Our target was a META domain-containing protein from an unclassified Algoriphagus: MAKNPDPKLRLTNIWKVLKVGNIENPKDYKSGEALAFEFDASAKTYFGNAGCNTIRGAIKENDGERLLLGPGMSTMMACPNMEAENEIKQALEAARSYQIQSNTLSLQDSVGNTLMTFQAID

Our starting binder was a nanobody: EVQLVESGGGVVQPGGSLRLSCVASRIIVEDTFMAWYRQTPGNQRDWLATIFRIGKSLYADSVKGRFTVSRDNAKNTVYLQMNSLRPEDTALYYCRDKLRDYWGQGTLVTVSS

The two are predicted to dock like this:
Amino acid sequence: MAKNPDPKLRLTNIWKVLKVGNIENPKDYKSGEALAFEFDASAKTYFGNAGCNTIRGAIKENDGERLLLGPGMSTMMACPNMEAENEIKQALEAARSYQIQSNTLSLQDSVGNTLMTFQAID
Amino acid sequence: EVQLVESGGGVVQPGGSLRLSCVASRIIVEDTFMAWYRQTPGNQRDWLATIFRIGKSLYADSVKGRFTVSRDNAKNTVYLQMNSLRPEDTALYYCRDKLRDYWGQGTLVTVSS
Repeated sequence: MAKNPDPKLRLTNIWKVLKVGNIENPKDYKSGEALAFEFDASAKTYFGNAGCNTIRGAIKENDGERLLLGPGMSTMMACPNMEAENEIKQALEAARSYQIQSNTLSLQDSVGNTLMTFQAID
Repeated sequence: EVQLVESGGGVVQPGGSLRLSCVASRIIVEDTFMAWYRQTPGNQRDWLATIFRIGKSLYADSVKGRFTVSRDNAKNTVYLQMNSLRPEDTALYYCRDKLRDYWGQGTLVTVSS
């Protein structure tokens, strides 16, 4: 059987947002699109839909547990409801570690509080 | 400039199938997130499916199991295979490059008996 995979490469996937703050299963406000993020540990990039706008940026640090994301570049649309997008932006900026359990990714802040959860898509 | 050209729309009976194509120029479809939407008059564009750079796909609940997004990197083309079509699938269908926010002009699908 193959050797244990490098833990930091498990982050490479497409991750559908399950929860951010108190918001469950958020969607794109206009189109109803599920919010999903691609993290690419090899390219050291992330890209996703935050609700109203898309956001992309760099993965500055990833050792399989520690995580630091660079500032996000986003499109600049204004929408009547920006709550999910603001929570997602704040969570990405505050993320300092992550855990992957089965198909669930959790981002945590510097003190260990969960900021966002995601599920891997198939 | 970037161009996305949808084709394959037409008139089909309920239960029928169609395959839509989105031919891209001046972008590489495998280097971006490509998505399909549809729109009826007076309504916002509804998201249907996204194909991501690594080839995984995500679907709206309303079309999951009936629609399949795919891509042919050699032809720089994204497809939407639509099966088990229903009258409520009648719409103008658009493809979109989500990274650069470019849209095609759309292709009309009419499902009627």

The site lay across several strands of the target, which presented Ile14, Ala36, Glu38 and Phe47, and took in the loop from Lys30 to Ala34 and Ile121 near the chain's end. The nanobody met it with all three CDR loops and with framework residues, including Tyr37 and Trp47. I'll number each chain sequentially, without an antibody scheme. Every structure here, and every gain or loss, was computed rather than measured.

We began with two CDR2 mutations, p.Phe52Leu and p.Lys56Arg. The binder's Phe52 rested against the target's Ile14, Ala36 and Ile121, while Lys56 hydrogen-bonded to Asn13 and the backbone of Ile121. The prediction placed this variant far below the starting design. It had no reliable pose, and the pair alone could not tell us which mutation was responsible.

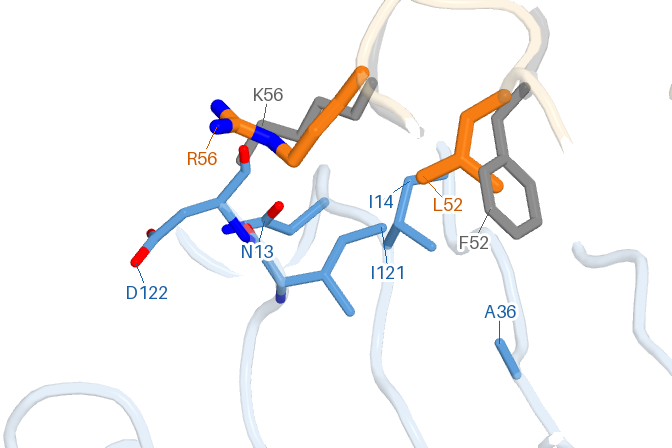
Here p.Phe52Leu and p.Lys56Arg are laid onto the earlier pose near the target's Asn13, Ile14, Ala36 and Ile121, with old side chains gray, new ones orange and target residues blue. Here and below, any dashes link polar atoms that lie close in one sampled model; a bond that most other predictions lack is treated as absent in the text.

Next came p.Phe52Val alone, at that same contact with the target's Ile14, Ala36 and Ile121. Predicted affinity fell sharply. No dependable binding geometry emerged. Valine is hydrophobic but short, and probably could not span the patch that the ring had covered.

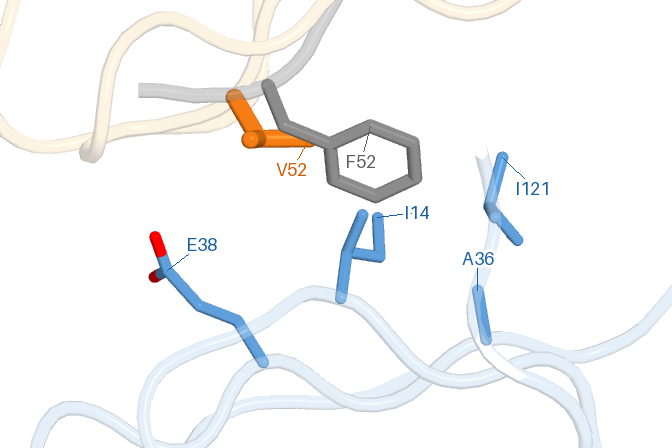
This is p.Phe52Val beside the target's Ile14, Ala36, Glu38 and Ile121.

The mutation p.Ser57Leu enlarged a CDR2 residue that only grazed the target's Ile121. It was expected to make the nanobody bind far worse. The complex became uncertain, and so slight a contact hardly explains that. Perhaps the bulk disturbed the loop.

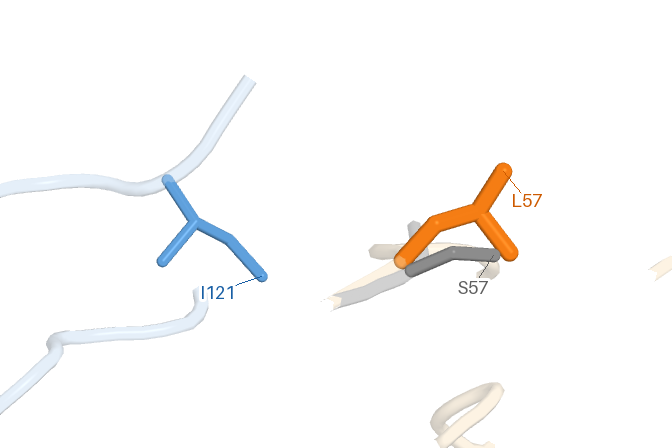
Laid onto the earlier pose, p.Ser57Leu appears with the target's Ile121.

Then p.Thr50Asn and p.Arg96Asn were combined with p.Phe52Val. The binder's Thr50 and Arg96 each brushed the target's Glu33, and Phe52 covered its hydrophobic patch. Modelled recognition was much poorer than in the best design so far, with no settled pose. Since the valine had been costly alone, we learned little about the asparagines.

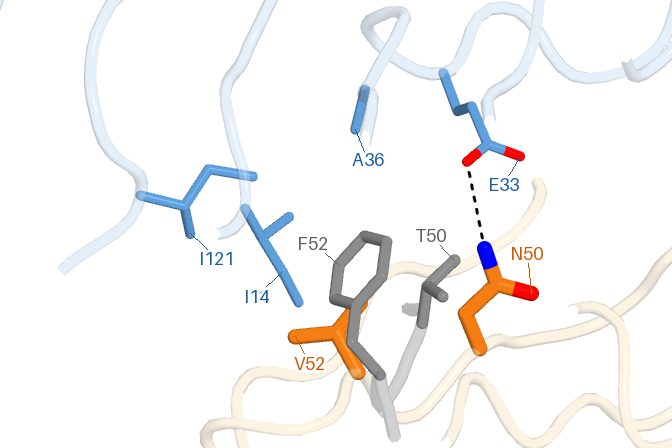
Here are p.Phe52Val and p.Thr50Asn with the target's Ile14, Glu33, Ala36 and Ile121.

The following variant carried p.Ile54Leu, p.Lys56Ser and p.Leu99Met. The binder's Ile54 touched the target's Ile14, Lys56 bonded to Asn13 and Ile121, and Leu99 in CDR3 leaned on Phe47. The calculation put it far beneath the best design so far. Its placement was unreliable. Serine may have been too short for lysine's hydrogen bonds, although no mutation was isolated.

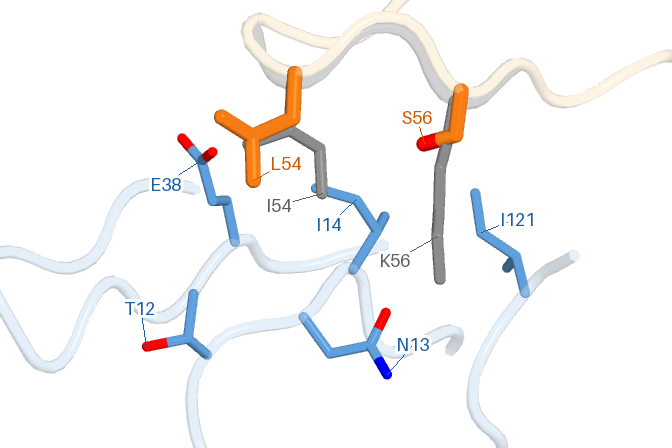
On the earlier pose, p.Lys56Ser and p.Ile54Leu are shown near the target's Asn13, Ile14 and Ile121.

With p.Leu58Val, at a CDR2 residue lying against the target's Ile121, computed affinity dropped steeply. Again we had no trustworthy pose. Valine is shorter and branches next to the backbone, so it may have fitted this edge of the site less well.

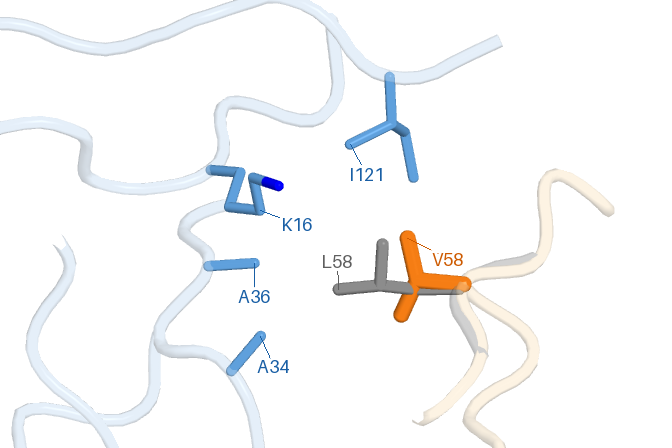
The earlier pose carries p.Leu58Val near the target's Lys16, Ala34, Ala36 and Ile121.

Over in CDR3, p.Leu99Trp replaced the leucine that leaned on the target's Phe47. This was predicted to make the nanobody bind better. The tryptophan kept Phe47 and also reached the target's Arg56, plausibly because a broad indole can lie against both an aromatic ring and an arginine. Elsewhere, the binder's Arg53 settled against Glu38, and its Ile54 gained contact with Asn13 and a backbone hydrogen bond to Glu38, while Lys56 lost its bond to Ile121. We carried Trp99 forward.

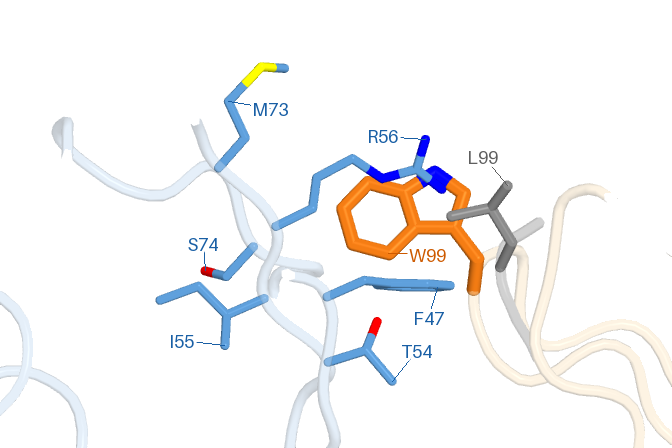
This shows p.Leu99Trp among the target's Phe47, Thr54, Ile55, Arg56 and Met73.

On that background came p.Phe52Met and p.Trp99Gln. The binder's Phe52 still covered the target's Ile14, Ala36 and Ile121, and Trp99 met Phe47 and Arg56. Predicted recognition was far weaker than in the best design so far, and the pose was unresolved. Two rings had become flexible chains, so either loss could have mattered.

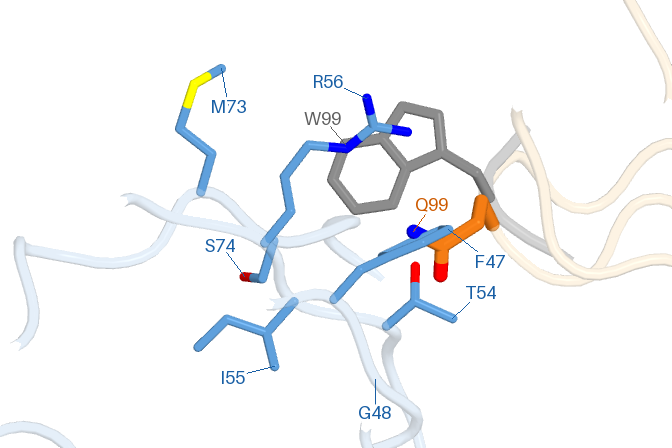
Laid onto the earlier pose, p.Trp99Gln is seen with the target's Phe47, Thr54, Arg56 and Met73.

The next variant joined p.Glu30Ser, p.Lys56Arg and p.Ser57Ala. The binder's Glu30, in CDR1, had no lasting contact. Lys56 bonded to the target's Asn13 and touched Ile14, Ile121 and Asp122, and Ser57 skimmed Ile121. The prediction placed it above the best design so far, and all three mutations stayed. Ser30 remained free, Ala57 still skimmed Ile121, and the arginine kept Asn13 and Ile121. In CDR3, Lys98 gained a backbone hydrogen bond to the target's Thr54, and Trp99 reached Met73. No single mutation can take the credit, but arginine's acceptance here suggested that p.Phe52Leu had been the trouble in our opening pair.

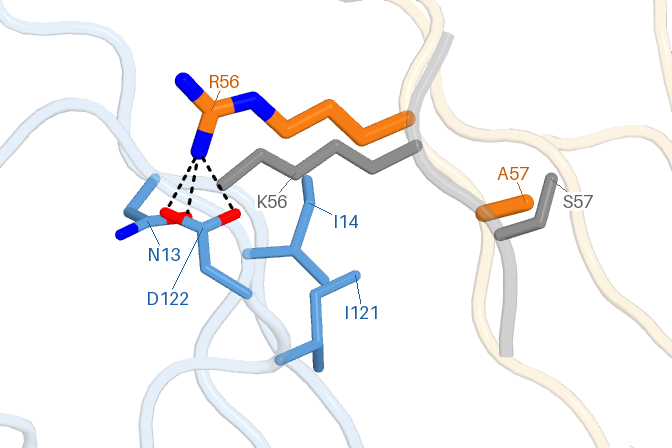
Here p.Lys56Arg and p.Ser57Ala appear with the target's Asn13, Ile14, Ile121 and Asp122.

Then came p.Ser30Gly, p.Phe33Glu and p.Phe52Trp. The binder's Ser30 made no regular contact, Phe33 in CDR1 lay against the target's Glu38, Phe47 and Gly48, and Phe52 against Ile14 and Ala36. Expected affinity fell a long way. No convincing complex formed. Putting a carboxylate beside Glu38 may have caused repulsion, though the larger ring or the flexible glycine could also have contributed.

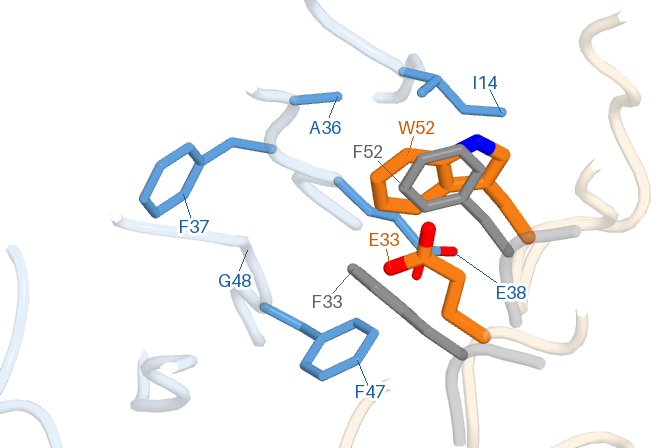
These are p.Phe52Trp and p.Phe33Glu near the target's Ile14, Ala36, Glu38 and Phe47.

The single mutation p.Phe33His changed that same ring beside the target's Glu38, Phe47 and Gly48. By the calculation, it made the nanobody bind better. Histidine stayed against Phe47 and hydrogen-bonded to Glu38. It probably suited this mixed spot by offering a flat face to one neighbor and a donor to the other. The gain came even though the binder's Arg53 now sat near the like-charged Arg56 of the target. We kept His33.

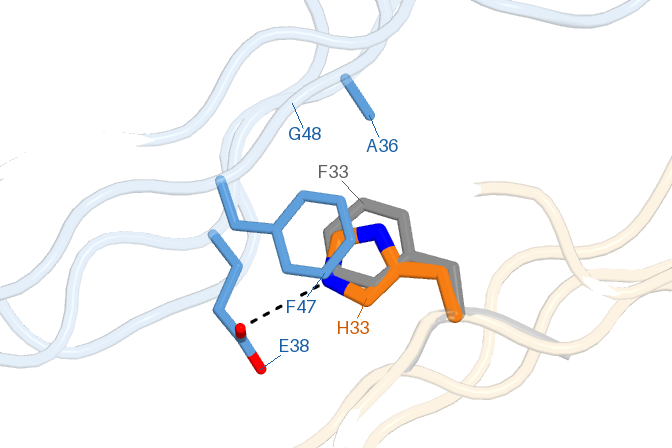
This is p.Phe33His with the target's Ala36, Glu38, Phe47 and Gly48.

Back in CDR2, we had p.Phe52His with p.Ile54Phe. The binder's Phe52 contacted the target's Ile14, Ala36 and Glu38, while Ile54 touched Asn13, Ile14 and Glu38, bonding to the last through its backbone. Computed recognition was much poorer than in the best design so far, and the pose was doubtful. A polar ring may have suited the hydrophobic patch badly, or the new phenylalanine may have crowded the loop.

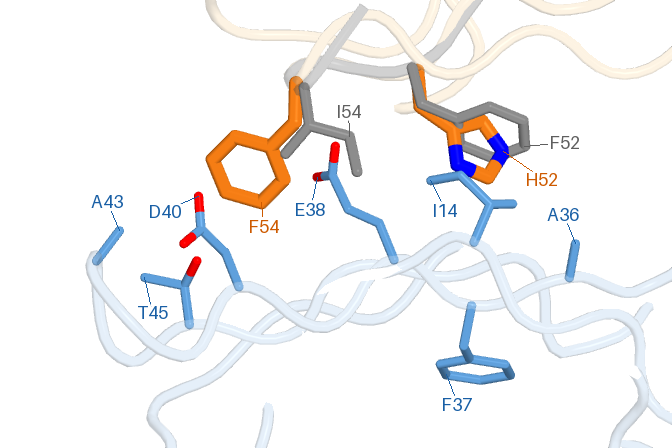
On the earlier pose, p.Ile54Phe and p.Phe52His are drawn near the target's Ile14, Ala36 and Glu38.

Another variant paired p.Ile54Val with p.Arg100Phe. The binder's Ile54 held those contacts with the target's Asn13, Ile14 and Glu38, and Arg100 in CDR3 had no persistent partner. Modelling placed it above the best design so far, and both mutations were retained. Val54 kept only the backbone bond to Glu38, and Phe100 found no partner either. The contacts don't explain this gain, and neither mutation was tried alone.

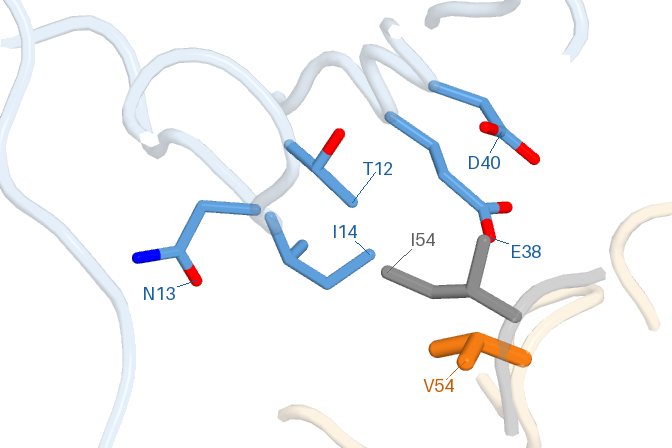
Here p.Ile54Val is shown with the target's Asn13, Ile14 and Glu38.

With p.Thr50Asp, at a residue in glancing contact with the target's Glu33, predicted affinity fell heavily. The binder had no well-defined position. Repulsion between neighboring carboxylates is a likely reason, particularly as Glu33 also partnered the binder's Tyr37 and Lys98.

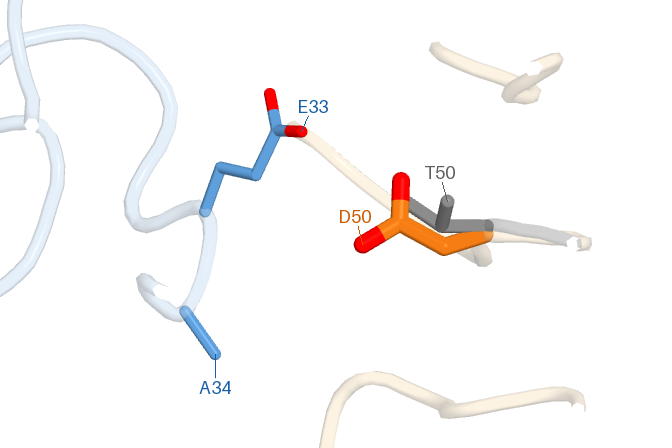
Laid onto the earlier pose, p.Thr50Asp appears beside the target's Glu33 and Ala34.

Then p.Leu58Val returned on the current background, where the leucine still lay against the target's Ile121. It was expected to make binding far worse. Valine kept Ile121, but the framework's Trp47 lost its backbone hydrogen bond to the target's Ser31 and its contacts with Ser31 and Ala34. Leucine may therefore have helped seat the neighboring framework, which would fit both attempts.

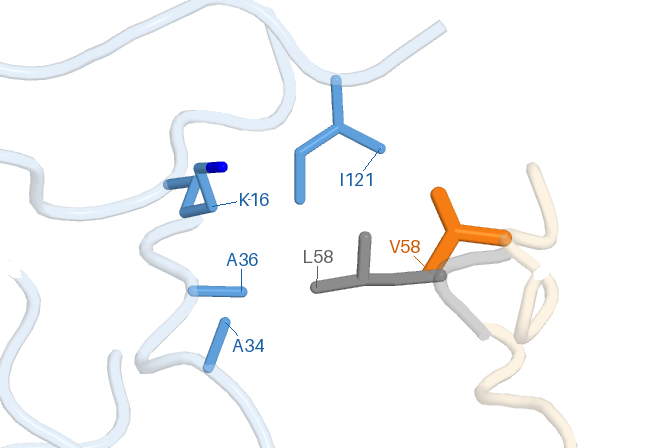
This shows p.Leu58Val with the target's Lys16, Ala34, Ala36 and Ile121.

Next were p.His33Thr and p.Lys98Leu. The binder's His33 bonded to the target's Glu38 and touched Phe47, while Lys98 formed a salt bridge with Glu33 and a backbone bond to Thr54. Modelled recognition was far poorer than in the best design so far. No credible pose remained, perhaps because partners for both glutamates had been replaced at once.

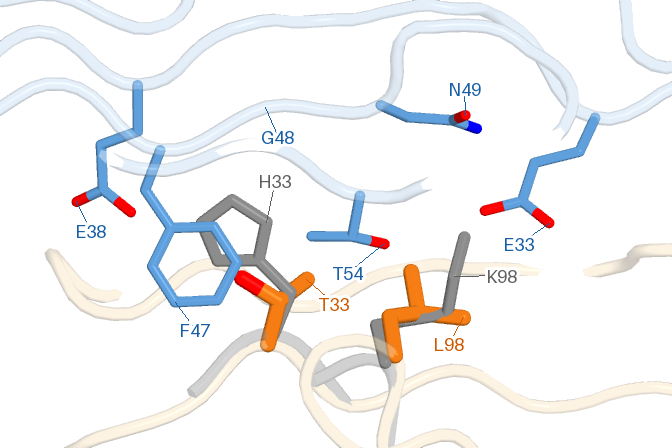
The earlier pose carries p.Lys98Leu and p.His33Thr near the target's Glu33, Glu38, Phe47 and Thr54.

The mutation p.Lys98Thr changed only that lysine, with its links to the target's Glu33 and Thr54. The prediction put it far below the best design so far. Threonine made no stable contact, and the binder's Phe52 and Val54 both lost hold of Glu38. The long, positive side chain had apparently helped position the whole nanobody, something leucine's neutral chain would not be expected to do either.

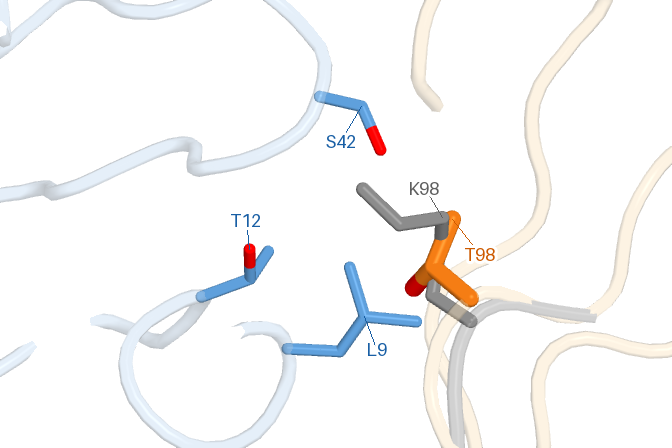
With the old binder laid onto the new pose, p.Lys98Thr is shown near the target's Leu9, Thr12 and Ser42.

With p.Phe52Met alone, replacing the ring against the target's Ile14, Ala36 and Glu38, computed affinity dropped sharply. The pose could not be trusted. Methionine is sizeable and hydrophobic, so the patch seemed to need phenylalanine's flat, rigid shape as well.

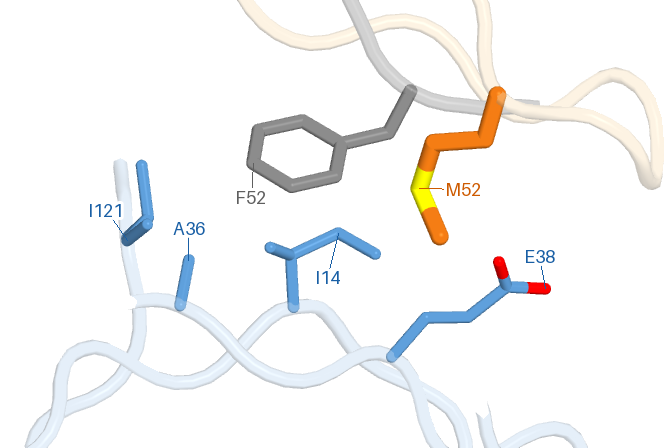
Here is p.Phe52Met beside the target's Ile14, Ala36, Glu38 and Ile121.

We also had p.Phe52Trp with p.Arg53His. The binder's Phe52 covered that same patch. Arg53 held the target's Glu38 through a salt bridge and a backbone hydrogen bond, bonded to Thr45 and touched Phe47. The pair was predicted to make the nanobody bind much worse. The arrangement was uncertain. Tryptophan may have been too large, and histidine lacks arginine's reach and dependable charge, but we could not separate the two.

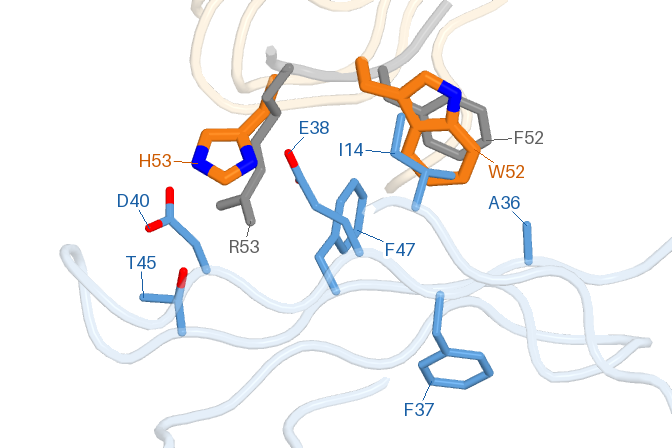
These are p.Phe52Trp and p.Arg53His with the target's Ile14, Ala36, Glu38, Thr45 and Phe47.

The best design overall therefore carried p.Glu30Ser, p.Phe33His, p.Ile54Val, p.Lys56Arg, p.Ser57Ala, p.Leu99Trp and p.Arg100Phe. It was predicted to bind far better than the starting nanobody, with a confidently modelled interface: EVQLVESGGGVVQPGGSLRLSCVASRIIVSDTHMAWYRQTPGNQRDWLATIFRVGRALYADSVKGRFTVSRDNAKNTVYLQMNSLRPEDTALYYCRDKWFDYWGQGTLVTVSS

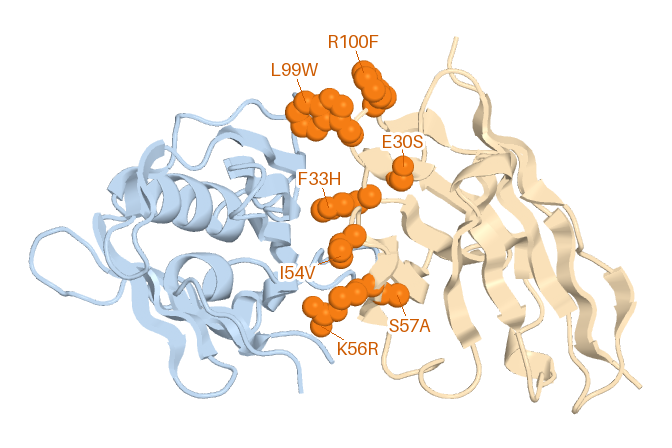
The whole final complex is shown with the target pale blue, the binder pale orange and the side chains that differ from the start as orange spheres.

So what did this target want? The predictions favored rings at three binder positions. Phenylalanine at 52 covered the target's Ile14 and Ala36, and every variant replacing it fared far worse, though only valine and methionine were tried alone. Tryptophan at 99 ended up spanning the target's Phe47, Thr54 to Arg56 and Met73 to Thr75. Histidine at 33 bridged Phe47 and Glu38.

They also favored positive charges and hydrogen-bond donors facing the two glutamates. The binder's Lys98 and Tyr37 met the target's Glu33, while Arg53, His33 and the backbone of Val54 met Glu38. Around the edge, the binder's Arg56 reached Asn13 and Ile121, Leu58 lay against Ile121, and Trp47 held the Ser31 loop. Ser30 and Phe100 came along without demonstrated roles of their own.

On these predictions, I would keep Phe52, Leu58 and Lys98, leave position 57 small, and avoid acidic side chains facing the target's glutamates, at binder position 50 and probably at 33 too.